User: The target is a CYTH domain-containing protein from Legionellaceae.

Target sequence: MNQRLVWNFEFTPITTAFPAEILVKKKSEKIKWEIRFFWPDDKTIVMNTLDNSLLDLANYHQKHREDHYYLLPGSNYNIKRRDHELLYKPLLKQSDQALGFDAKINIDSLGVDGKKTNPHAPIVQEIVQRIAHEGMEVYVRKEAFIYKFPTQPTIKLELARLEVHNQVYLSACIEGKARELVENIAEHLLGKHVSCEYVTFLKNILHL

Starting minibinder: MTDEELREIAEEILDRHERQARPGSVMAFFTKLDSDEEAEKVKEILGEDALVSKDGDYYQFRLRKE

Reply: All structures and mutation effects here are computed predictions, not measurements.

User: How do M27->Y and S53->M affect the binder's recognition of the target?

Reply: Predicted recognition suffers. In the binder's first strand, M27 lies against target E10 and T44, whereas tyrosine keeps only T44. In the second strand, position 53 only grazes the target with either side chain. The rigid ring may fit less well, but neither mutation is tested alone.

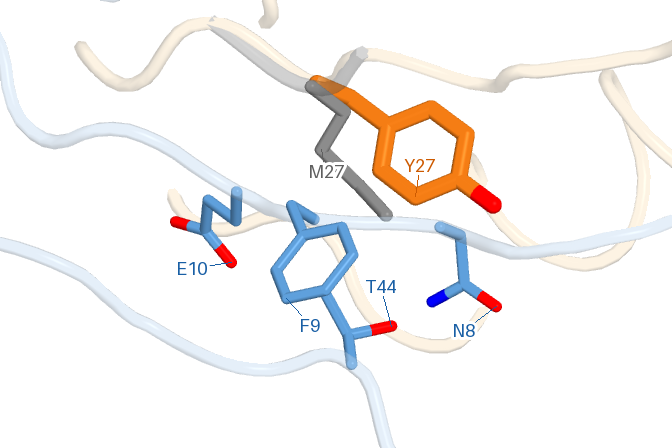
M27->Y near target E10 and T44, with the old side chain gray, the new one orange and target residues blue. Each close-up shows one of several predicted models, with close polar atoms joined by dashes; the discussion ignores those that don't recur across predictions.

User: Is A28->G with S53->M likely to strengthen binding?

Reply: No, the pair is predicted to weaken it, and the variant has no reliable placement. Binder A28 normally pairs its backbone with target F9 and touches target F11. Glycine might loosen that strand, though M53 could contribute.

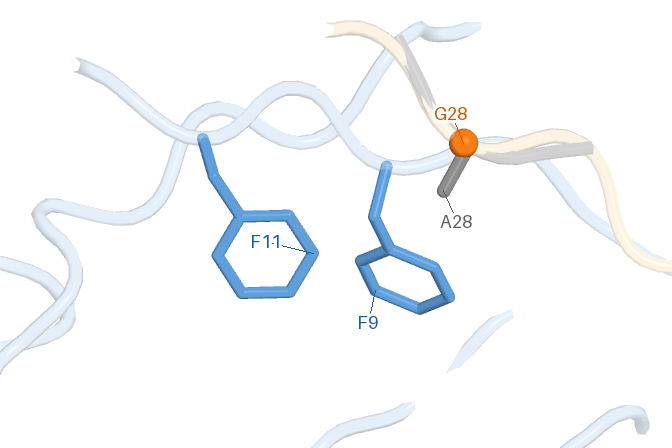
A28->G beside target F9 and F11.

User: Would R16->I with Y58->W be a gain or a loss for binding?

Reply: A predicted gain, so this variant becomes the template for further mutations. In the first helix, I16 gives up arginine's contacts with target L5 and N8, while binder E12 gains a salt bridge to target R4. In the third strand, W58 trades target V6 for W7 and loses a hydrogen bond to target E143. Either mutation could be responsible.

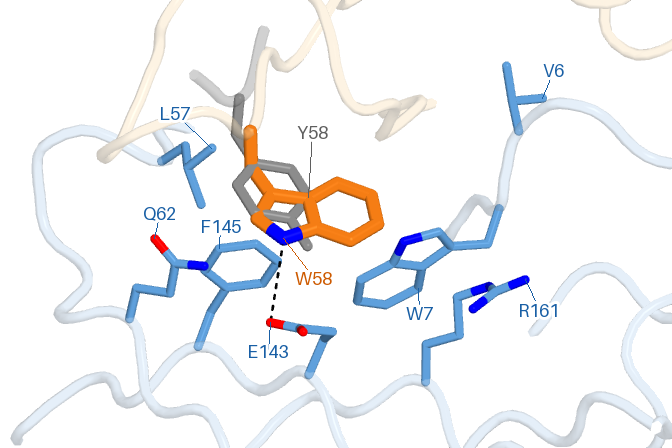
Y58->W among target V6, W7, Q62, E143 and F145.

User: Suppose I introduce E8->R and A28->S. What happens to binding?

Reply: Predicted binding decreases sharply, and the binder's placement becomes uncertain. Its helical E8 has no stable target contact, so suspicion falls on position 28, where a polar hydroxyl may suit target F11 poorly. The charge reversal could also matter.

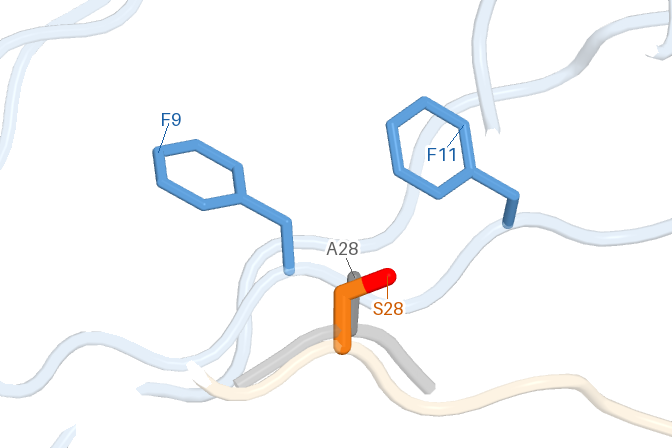
A28->S beside target F9 and F11.

User: What do E8->F and Q60->M do to recognition?

Reply: Modelled recognition suffers. Binder position 8 still makes no lasting contact. In the third strand, Q60 hydrogen-bonds to the backbone of target L55 and L57. Methionine rests against that stretch but cannot replace those bonds, a plausible cost.

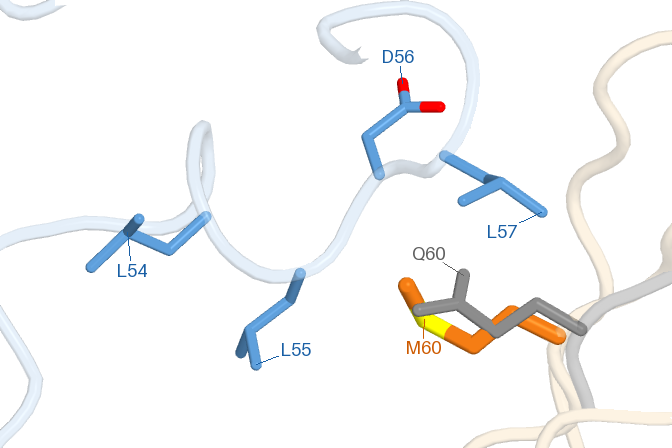
Q60->M against target L55, D56 and L57.

User: Is I16->W likely to strengthen binding?

Reply: No, it is expected to weaken it. Isoleucine only skims the target, while tryptophan lies against target N8, D42, K43 and T44. However, binder E12 loses target R4 and V6, and binder M27 loses target N8, suggesting that the bulky ring displaces useful contacts.

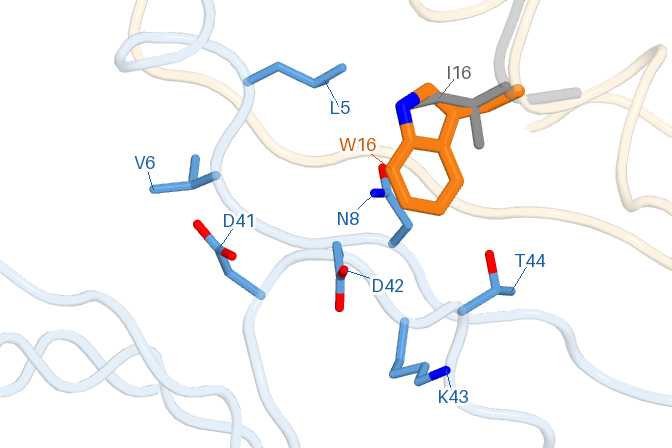
I16->W near target N8, D42, K43 and T44.

User: Would S25->I with V26->N be a gain or a loss?

Reply: A large predicted loss, with no dependable bound arrangement. In the template's first strand, S25 hydrogen-bonds to target E10 and V26 pairs its backbone with target F11. Isoleucine removes the hydroxyl and asparagine favors strands less than valine, so either could unsettle the pairing.

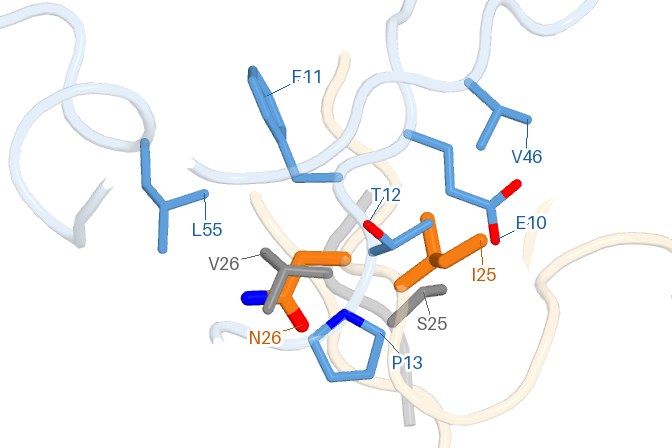
S25->I and V26->N laid onto the template's pose, near target E10, F11 and T12.

User: What happens to binding if I introduce D55->N and W58->Y?

Reply: Predicted binding increases, making this the new template. In the second strand, N55 exchanges aspartate's hydrogen bond to the backbone of target Q62 for bonds to that of L57 and Y60, and touches target F145. An amide both donates and accepts hydrogen bonds, which may suit exposed backbone. The restored Y58 regains its bond to target E143, so the credit cannot be assigned.

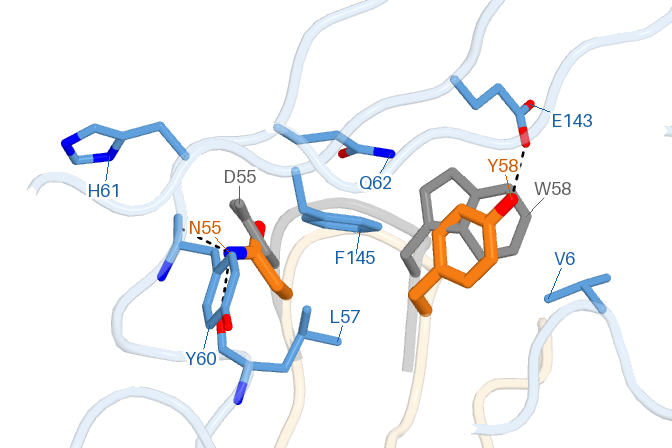
D55->N and W58->Y near target L57, Y60, E143 and F145.

User: How does K54->Y affect recognition?

Reply: Recognition is predicted to suffer. Second-strand K54 only brushes target A58, and tyrosine finds no stable partner. The cost may be indirect: binder N55 loses its bonds to the target backbone, and binder K32 its salt bridge to target E143.

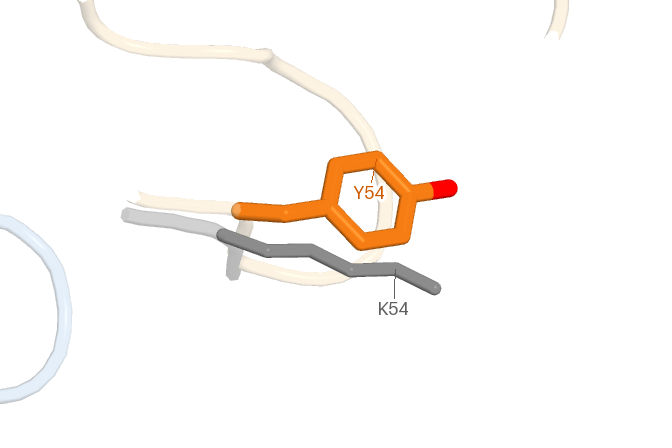
K54->Y, with no target residue close enough to draw.

User: Is F30->I likely to strengthen binding?

Reply: Yes, that is the prediction, and I30 joins the template. Both first-strand residues pair with the backbone of target V6 and W7 and nestle against target W7, F9 and L57, so these contacts don't explain the gain. A smaller, beta-branched side chain may favor the strand or fit this hydrophobic patch better.

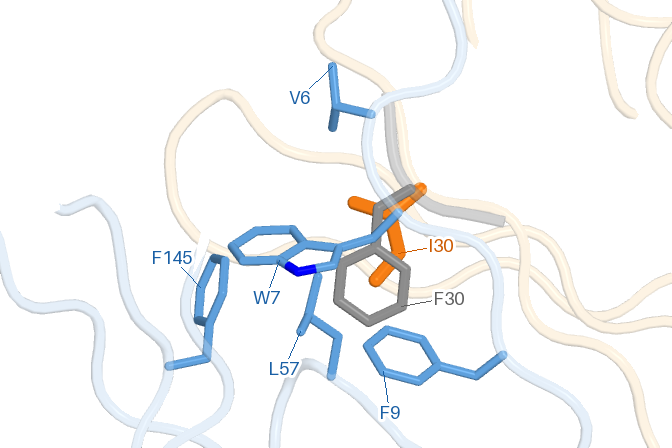
F30->I against target W7, F9 and L57.

User: Would V26->I with I30->F be a gain or a loss?

Reply: A computed loss. Binder I26 keeps its backbone pairing with target F11 but loses valine's contact with target L55. F30 keeps the same partners as isoleucine, yet undoes a favorable mutation, so I26 cannot be singled out.

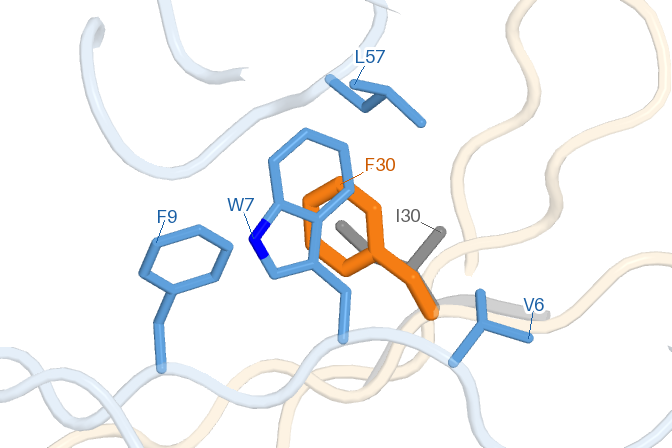
I30->F against target W7, F9 and L57.

User: Suppose I combine A21->G with I30->F. What happens to binding?

Reply: Modelled binding decreases. Binder loop position 21 hardly reaches target E10 either way. Position 30 retains its contacts, but binder T31 loses target L5 and binder Y58 loses target Q62. The returning ring is a likely cause, though glycine's flexibility may contribute.

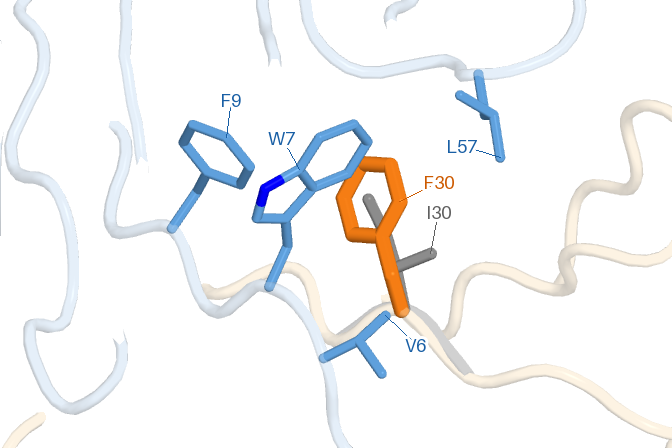
I30->F near target V6, W7, F9 and L57.

User: How is recognition affected by M1->W and I30->Y?

Reply: It suffers in the prediction. At the binder's tip, W1 reaches target R4, where methionine had no lasting contact. Y30 keeps isoleucine's partners, but binder T31 and Y58 again lose target L5 and Q62, respectively. This is consistent with aromatics fitting position 30 less well, although W1 may share the blame.

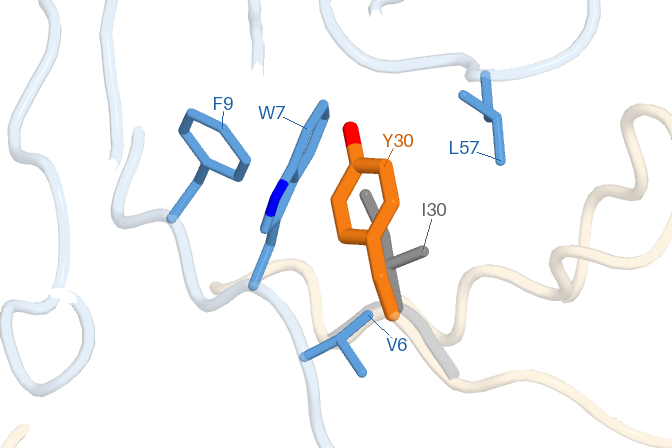
I30->Y against target W7, F9 and L57.

User: Are V26->M and N55->M likely to strengthen binding?

Reply: No, weaker binding is predicted. Binder M26 preserves valine's contacts. M55 spreads onto target Y60, H61 and Q62 but forfeits asparagine's hydrogen bonds, while binder K32 and Y58 lose their polar links to target E143. Broader packing apparently fails to compensate.

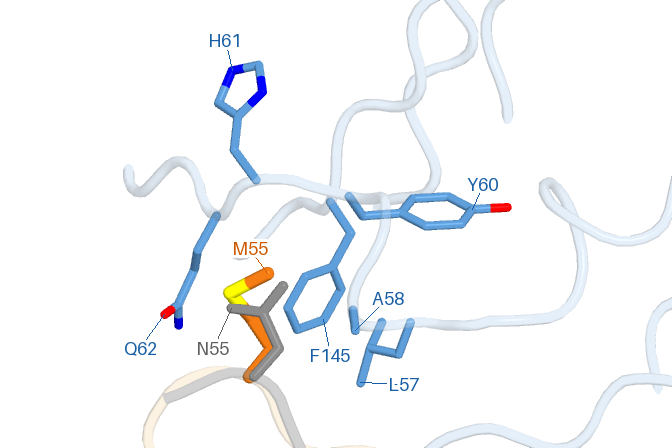
N55->M among target L57, Y60, H61, Q62 and F145.

User: Would Y58->H with Q60->W be a gain or a loss?

Reply: An expected loss. Binder H58 hydrogen-bonds to target Q62 but gives up target V6, W7 and E143. W60 reaches target F11 and Y60 at the price of glutamine's bonds to the target backbone. Either exchange could account for it.

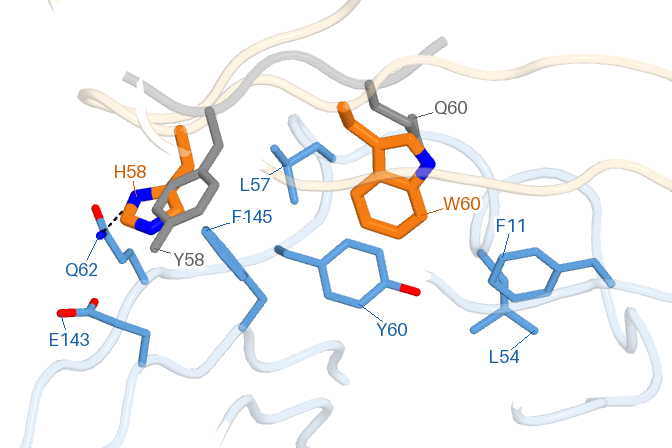
Y58->H and Q60->W near target F11, L57, Q62 and F145.

User: If I introduce V52->L, what happens to binding?

Reply: Predicted binding stays about the same, and the template keeps V52. Neither second-strand side chain engages the target consistently, which may explain the tolerance, although binder K32 loses its salt bridge to target E143.

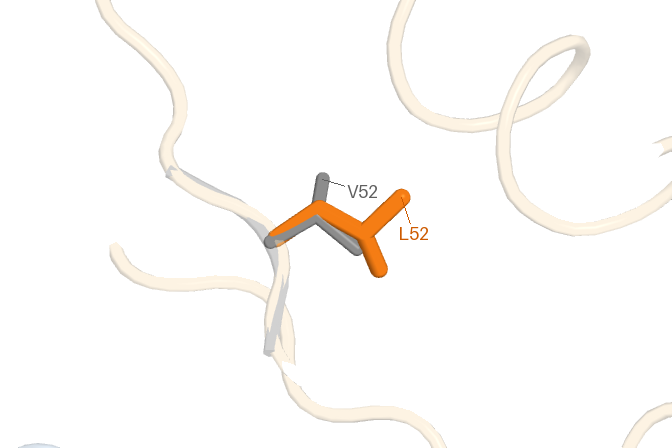
V52->L, with no target residue near enough to show.

User: Which design is best overall?

Reply: The template carrying R16->I, F30->I and D55->N, with Y58 restored. It is predicted to bind far better than the starting binder, and its interface is confidently modelled.

Final sequence: MTDEELREIAEEILDIHERQARPGSVMAFITKLDSDEEAEKVKEILGEDALVSKNGDYYQFRLRKE

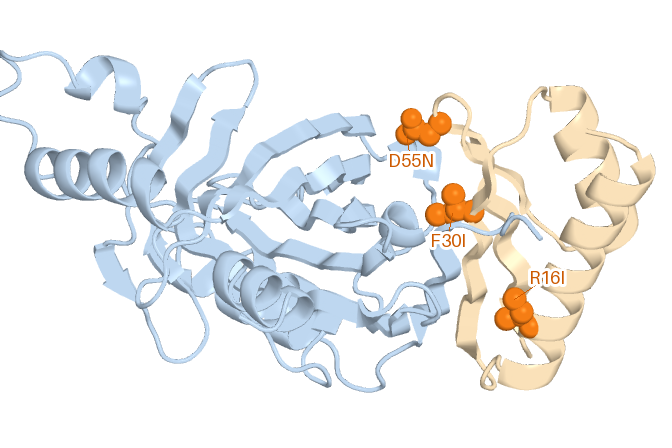
The final complex, with the target pale blue, the binder pale orange and side chains differing from the start as orange spheres.

User: What does this target want from a binder?

Reply: The predictions favor a binder strand whose positions 26, 28 and 30 pair with the target backbone from V6 to F11. Isoleucine at 30, against target W7, F9 and L57, is the only gain isolated by a single mutation. Paired mutations suggest keeping the binder's small polar S25 and flexible M27 beside target E10, along with V26 and A28.

They also favor amides at binder positions 55 and 60, bonding to the target backbone around L57, and tyrosine at 58, combining aromatic packing with a hydrogen bond to target E143.

They disfavor binder W16, Y54 and F30 and, less certainly, Y30, glycine or serine at 28, I25 with N26, and hydrophobic replacements for the amides. Extra bulk is not expected to help when it costs existing polar contacts.